A lone tryptophan marks the site considered here, sitting in a helix just beyond a loop with two neighbouring aspartates. The target is NifW, a nitrogenase-stabilizing protein from Gammaproteobacteria, and the binder is a 121-residue nanobody with three variable loops, CDR1, CDR2 and CDR3.

Target sequence: MEQALDYFEIGYESKFINEHRSQIVKRFNGNLILAKPDDWFAARRTLKNAYCKVQRSQFTKETRQACRGCTTCQRC

Starting nanobody: QVQLQESGGGLVQAGGSLRLSCAASRSLGLPLRWNWYRQPPGMQRELVATITLSGRTDYADSVKGRFTISRDRARNTVYLQMNSLKPEDTGVYYCNAFILILLGGDIYDYWGQGTQVTVSS

All structures and binding effects below are computed estimates that experiments would have to confirm. Residues are numbered sequentially along each chain, without an antibody numbering scheme. Each candidate is made from the parent sequence, the best design up to that point, and compared with it.

## Candidate 1

The starting nanobody has no reliably modelled position on NifW, so its residues have no assignable contacts. What happens with R to S at position 33 in CDR1, S to N at position 54 in CDR2 and L to Q at position 102 in CDR3?

The candidate underperforms in silico and is dropped. Its placement is also uncertain, so no contacts explain the result.

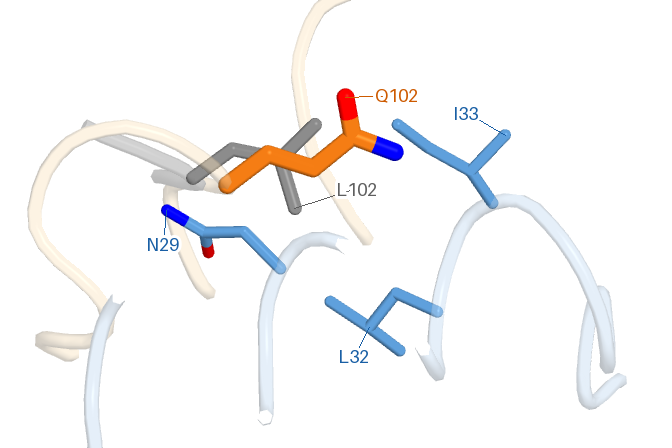
L to Q at position 102 near target N29, L32 and I33, with the old side chain gray, the new one orange and target residues blue. In every panel, a dashed line is a polar contact in that particular model; the text goes by what most predictions agree on, which may be fewer bonds.

## Candidate 2

What is the effect of replacing three binder leucines, none with known partners, through L to V at position 30, L to G at position 32 and L to D at position 102?

These substitutions are expected to hurt, and the parent stays. The binding mode remains unresolved, though the loss of hydrophobic surface is a possible cause.

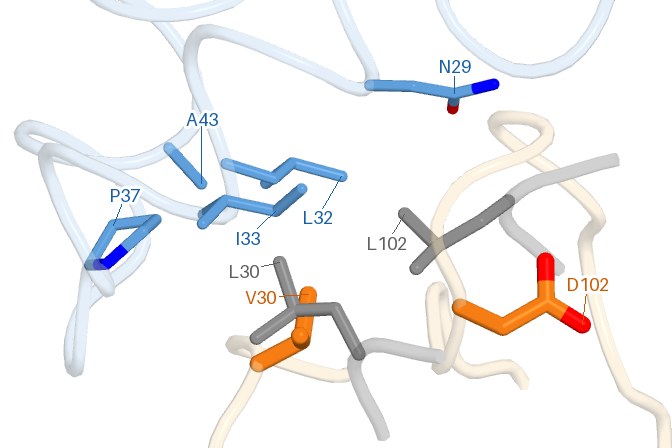
L to D at position 102 and L to V at position 30, with target N29, L32, I33, P37 and A43.

## Candidate 3

How does the nanobody fare with changes confined to the same two unplaced CDR1 leucines, L to I at position 30 and L to A at position 32?

It underperforms in silico, again without a dependable placement. Both residues remain nonpolar, so size or shape may matter in this loop.

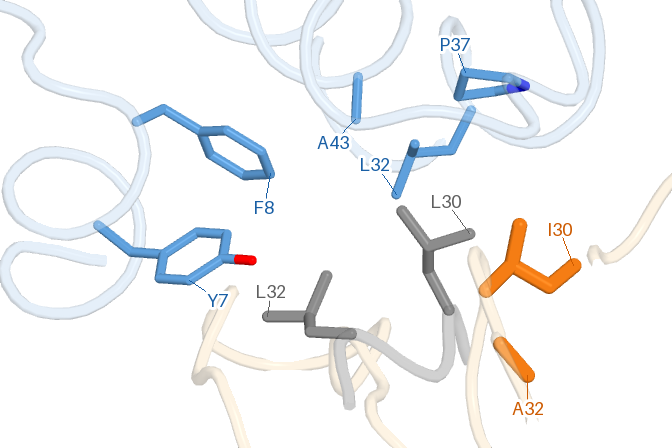
L to I at position 30 and L to A at position 32, with target Y7, F8, L32, P37 and A43.

## Candidate 4

Binder L53 in CDR2 and I107 in CDR3 have no established contacts either. What comes of L to F at position 53 with I to L at position 107?

The pair is expected to hurt and is not kept. With no trustworthy model of the complex, neither substitution can be singled out.

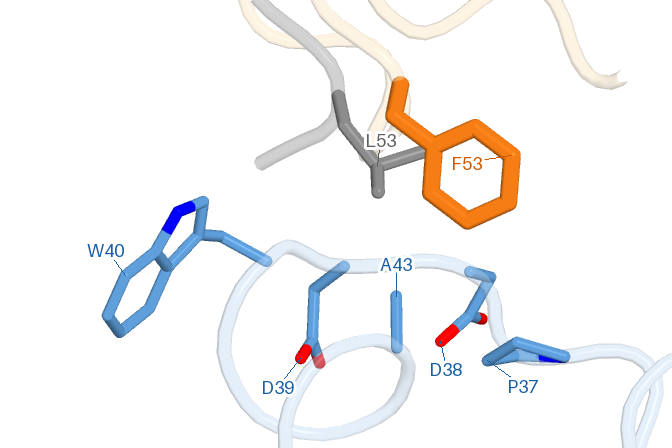
L to F at position 53, with target P37, D38, D39, W40 and A43.

## Candidate 5

What if CDR3, still without defined partners, takes L to E at position 102, L to G at position 103 and I to D at position 107?

This version underperforms in silico, leaving the starting sequence as parent. Its position is undetermined, but trading hydrophobic side chains for acids and a glycine may leave less surface to bury.

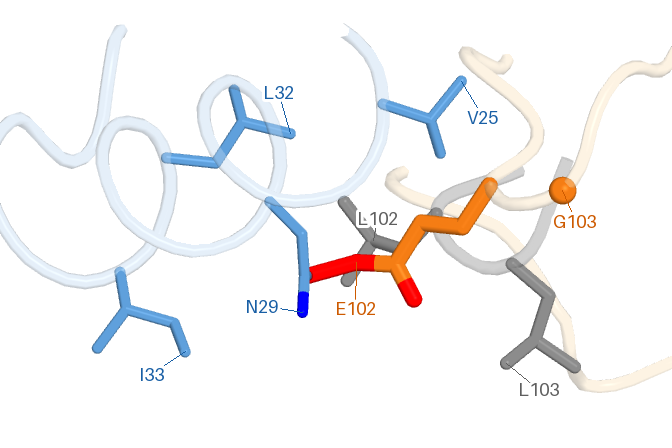
L to E at position 102 and L to G at position 103, with target V25, N29, L32 and I33.

## Candidate 6

Neither binder S54 nor G105 has an identifiable contact. How do S to G at position 54 in CDR2 and G to I at position 105 in CDR3 affect the design?

The candidate outperforms its parent in silico by a wide margin and replaces it. A defined complex emerges: binder I105 rests against target V25 and F28, and its backbone hydrogen-bonds to that of target M1. Binder G54 only grazes target D38 and D39. Isoleucine plausibly supplies a hydrophobic anchor that glycine cannot, although the simultaneous removal of the serine side chain may contribute.

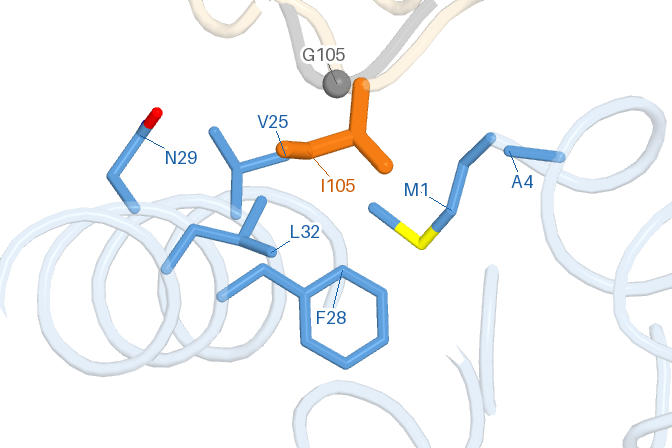
G to I at position 105, with target M1, A4, V25, F28, N29 and L32.

## Candidate 7

Binder L28 in CDR1 makes no lasting contact, while D106 in CDR3 hydrogen-bonds to the backbone of target M1. What follows from L to D at position 28 and D to E at position 106?

The combination is expected to help, and both substitutions carry forward. Binder D28 stays off the target, E106 keeps the hydrogen bond, and neighbouring I105 now also leans on target M1. The longer acid may let CDR3 settle more closely, but its effect is not isolated.

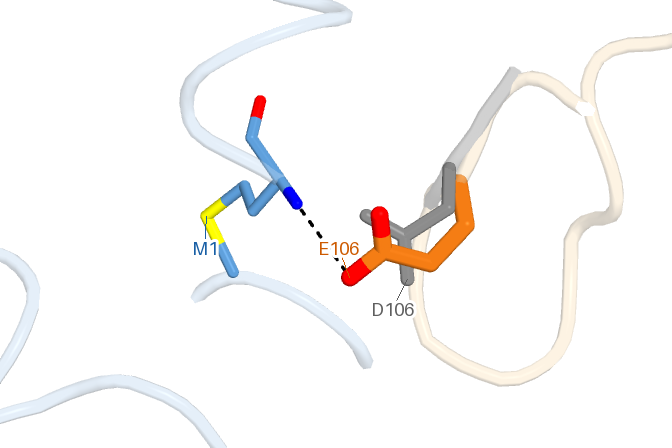
D to E at position 106, with target M1.

## Candidate 8

Binder G104 brushes target M1 and V25, and E106 holds the hydrogen bond to the M1 backbone. What do G to Y at position 104 and E to V at position 106 do?

Performance in silico is about level, so the parent is retained. Binder Y104 makes the same faint contacts as glycine, while V106 gives up the hydrogen bond and just reaches target M1 and Q3. That bond seems dispensable, unless the tyrosine compensates for it.

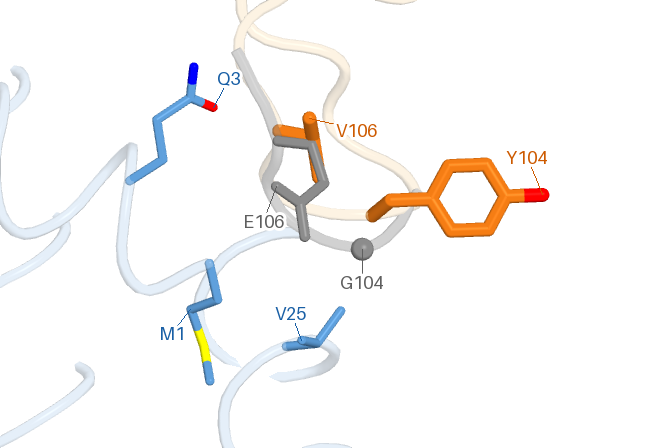
E to V at position 106 and G to Y at position 104, with target M1, Q3 and V25.

## Candidate 9

Binder L102 lies against target N29, L32 and I33, with a backbone hydrogen bond to N29, and binder I107 sits on target A4 and Y7. What is the result of L to M at position 102 and I to L at position 107?

This candidate outperforms in silico and becomes the parent. Binder M102 preserves the leucine's contacts, L107 adds target Q3, and binder F98 now meets target Y7, while E106 loses its hydrogen bond. The reshaped hydrophobic side chains probably fit these helical surfaces better. Leucine at 107 also appears in the discarded candidate 4, so any benefit likely depends on context.

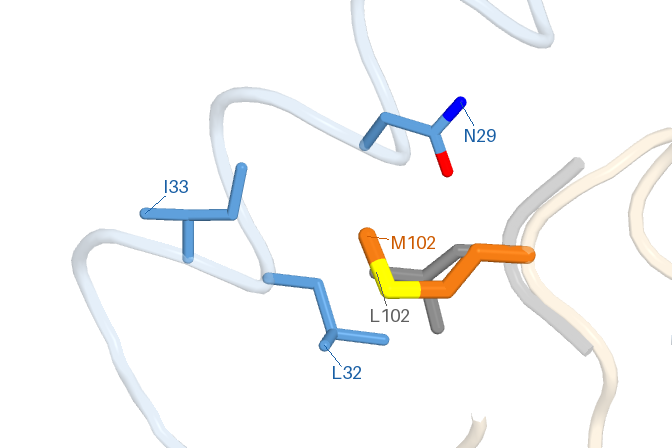
L to M at position 102, with target N29, L32 and I33.

## Candidate 10

In CDR2, binder L53 lies along target D38 and D39, which G54 skims. How does the design respond to L to Y at position 53 and G to E at position 54?

It underperforms badly in silico and is rejected. The nanobody can no longer be placed reliably. Glutamate beside two aspartates could be repelled, and the tyrosine ring could crowd the target loop.

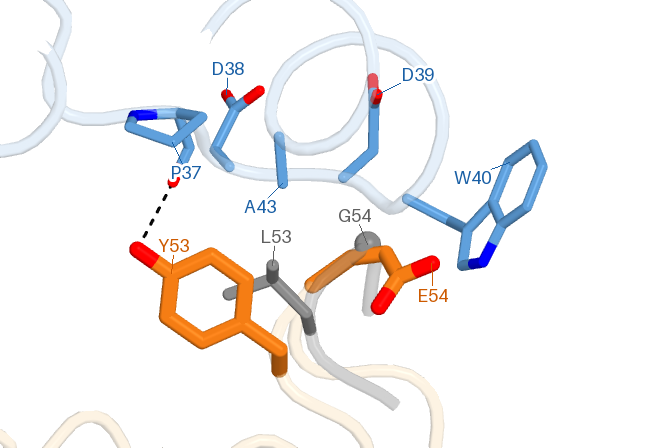
L to Y at position 53 and G to E at position 54, with target P37, D38, D39, W40 and A43.

## Candidate 11

Binder L53 contacts target D38 and D39, and binder L107 covers target Q3, A4 and Y7. What happens with L to H at position 53 and L to R at position 107?

The changes are expected to hurt severely, so the parent stands. No clear binding mode survives. Arginine may be hard to bury against alanine and tyrosine, and histidine, like the other rings tried at 53, may fit poorly.

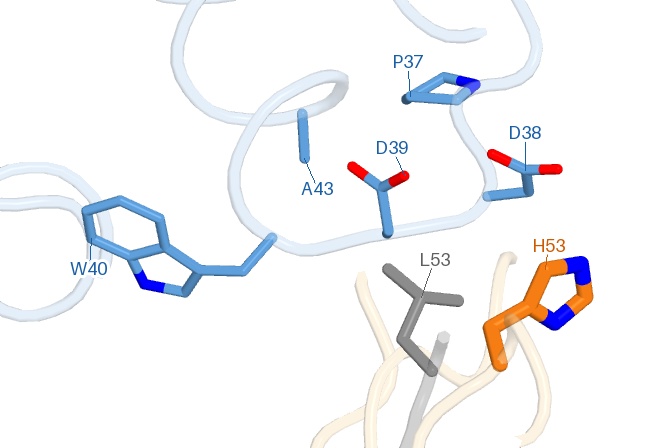
L to H at position 53, with target P37, D38, D39, W40 and A43.

## Candidate 12

Binder L30 lightly touches target L32, P37 and A43, while L107 rests on target Q3, A4 and Y7. Where do L to I at position 30 and L to K at position 107 lead?

The candidate greatly underperforms in silico and is set aside, its placement uncertain. A charge on a largely nonpolar patch is a likely cost, but isoleucine at 30, also present in candidate 3, may share the blame.

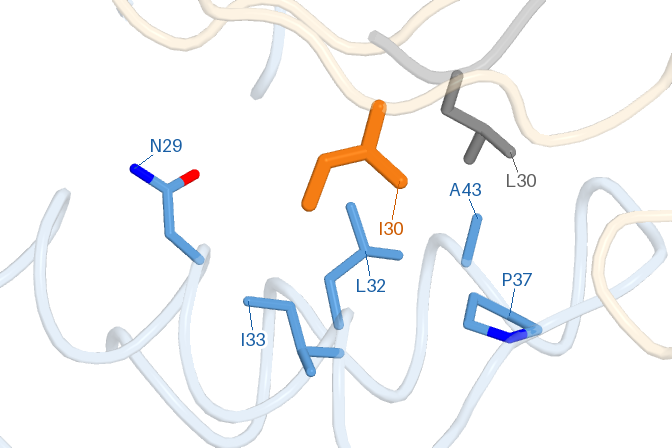
L to I at position 30, with target N29, L32, I33, P37 and A43.

## Candidate 13

Binder R33 grazes target Y7, and M102 lies against target N29, L32 and I33, with its backbone hydrogen bond to N29. What about R to E at position 33 and M to I at position 102?

This pair is expected to hurt considerably and is not adopted. Binder E33 has no consistent contact, and I102 still meets target N29 and L32 but loses I33 and the hydrogen bond. Isoleucine branches close to the backbone and may lack the reach needed here, though the charge reversal could matter too.

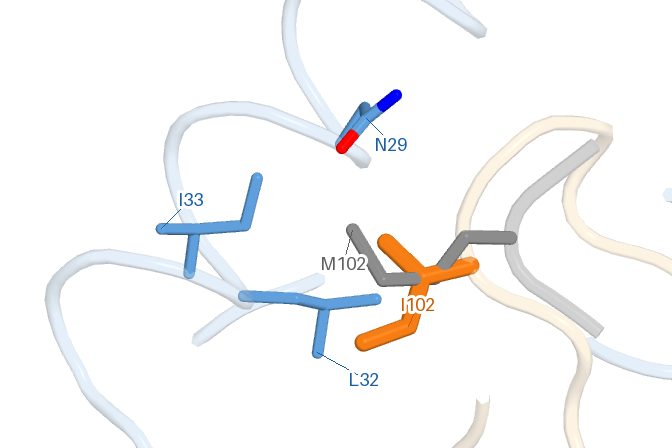
M to I at position 102, with target N29, L32 and I33.

## Candidate 14

Binder L30 is at the fringe of target L32, P37 and A43, and L107 is against target Q3, A4 and Y7. How do L to A at position 30 and L to I at position 107 compare with the parent?

They underperform sharply in silico, yielding no dependable complex, and are discarded. Isoleucine at 107 is compatible with the defined complexes of earlier parents, so suspicion falls mainly on the shortened side chain at 30.

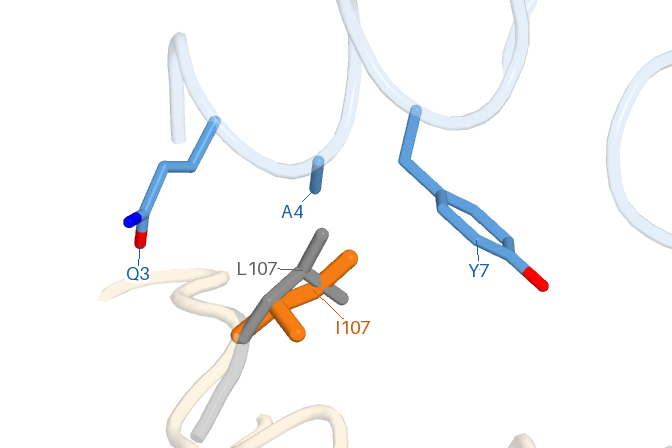
L to I at position 107, with target Q3, A4 and Y7.

## Candidate 15

Binder L30 has slight contact with target L32, P37 and A43, as G104 does with target M1 and V25. What is the effect of L to G at position 30 and G to S at position 104?

The substitutions are expected to hurt a great deal, and the parent is unchanged. The binding mode becomes unresolved. Such light contacts do not explain the loss, but since position 104 accommodates tyrosine in candidate 8, binder L30 may be the important residue, perhaps supporting the shape of CDR1.

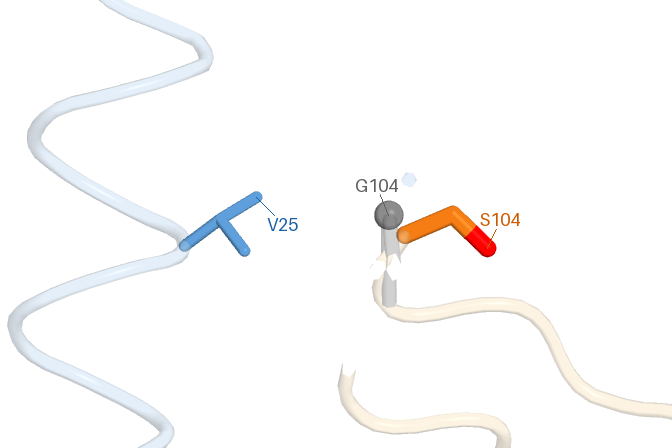
G to S at position 104, with target V25.

## Candidate 16

Binder G29 in CDR1 and L103 in CDR3 have no persistent target contacts, and G104 brushes target M1 and V25. What comes of G to I at position 29, L to D at position 103 and G to T at position 104?

The trio outperforms in silico and defines the new parent. Binder I29 remains off the target, D103 just reaches target V25 and N29, T104 skims V25, and M102 no longer rests against target N29. These contacts hardly account for the gain. Replacing glycines may stiffen the loops, and aspartate may suit an exposed position better than leucine.

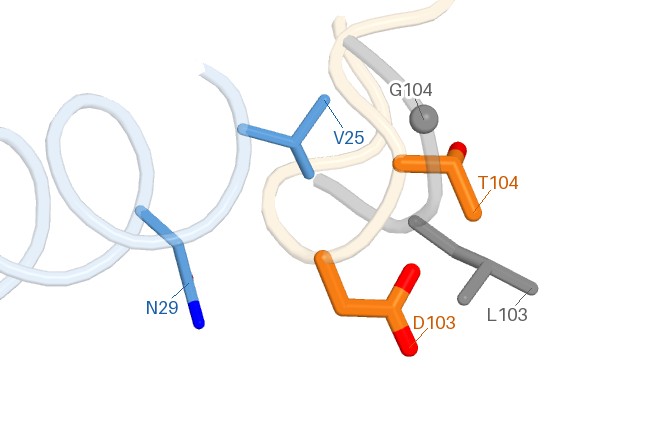
G to T at position 104 and L to D at position 103, with target V25 and N29.

## Candidate 17

Binder L30 grazes target L32, P37 and A43, the binder's own L32 sits against target Y7 and F8, and L107 covers target Q3, A4 and Y7. What happens with L to H at position 30, L to Y at position 32 and L to D at position 107?

The design underperforms heavily in silico and is dropped, with no credible placement. Both leucines facing target Y7 are gone, and a bulky ring and an acid probably replace them poorly. The change at 30 may add to the cost.

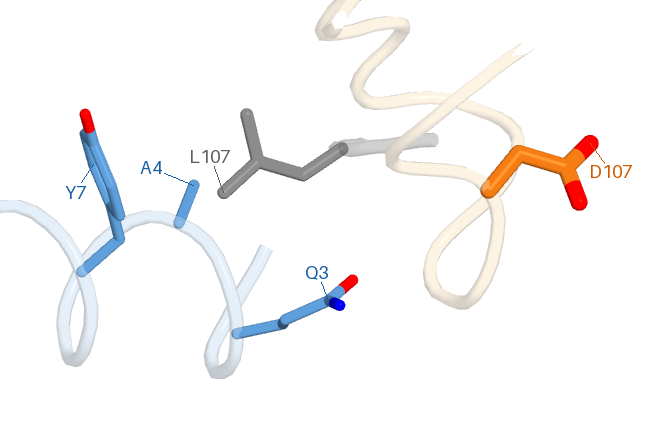
L to D at position 107, with the variant laid onto the earlier design's pose beside target Q3, A4 and Y7.

## Candidate 18

Binder M102 contacts target L32 and I33. Binder I105 nestles against target M1, V25 and F28, sharing a backbone hydrogen bond with M1. How do M to E at position 102 and I to F at position 105 turn out?

They are expected to hurt substantially, and the parent remains. Binder E102 leaves target L32 and I33 and only skims V25 and N29. Binder F105 keeps the hydrogen bond and the contacts with target M1 and F28, exchanging V25 for A4, L5 and L47. Its wider reach apparently cannot offset the lost hydrophobic contact at 102, or the ring itself may displace the loop.

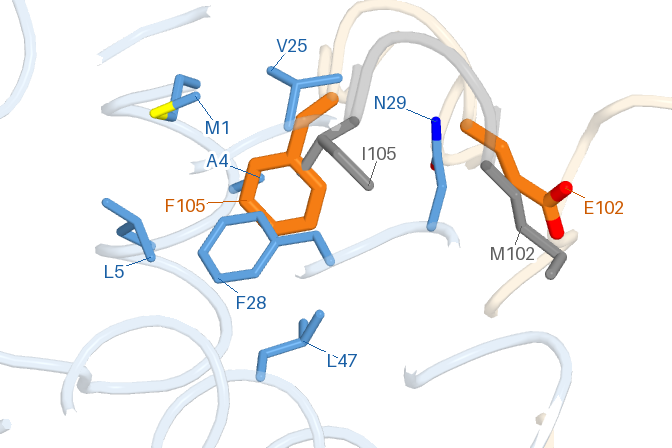
I to F at position 105 and M to E at position 102, with target M1, A4, L5, V25, F28, N29 and L47.

## What NifW asks of a binder

The best design overall is candidate 16, which far outperforms the starting nanobody in silico and has a confidently predicted interface. It carries the substitutions from candidates 6, 7, 9 and 16.

Final nanobody: QVQLQESGGGLVQAGGSLRLSCAASRSDILPLRWNWYRQPPGMQRELVATITLGGRTDYADSVKGRFTISRDRARNTVYLQMNSLKPEDTGVYYCNAFILIMDTIELYDYWGQGTQVTVSS

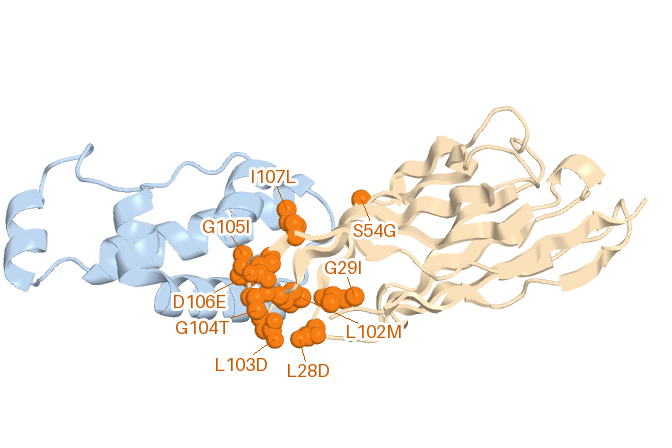
The final complex, with the target pale blue, the binder pale orange and side chains that differ from the start as orange spheres.

The predictions favor a mostly hydrophobic interface led by CDR3. They favor isoleucine at binder position 105, against target M1, V25 and F28 with its backbone bonded to M1; methionine at 102, reaching target L32 and I33; and leucine at 107, over target Q3, A4 and Y7. Binder F98 also meets target Y7, and binder L32 lies against Y7 and F8. At the acidic loop, the favored arrangement has binder L53 against target D38 and D39, a glycine at 54, and framework R73 against D38, where its positive charge is plausibly welcome.

Binder positions 28, 103, 104 and 106 appear to tolerate polar residues. The predictions weigh against charges at 102 or 107, rings at 53, an acid at 54, and replacing binder L30 or L32. Because every candidate combines substitutions, each of these preferences is an inference from the overall pattern.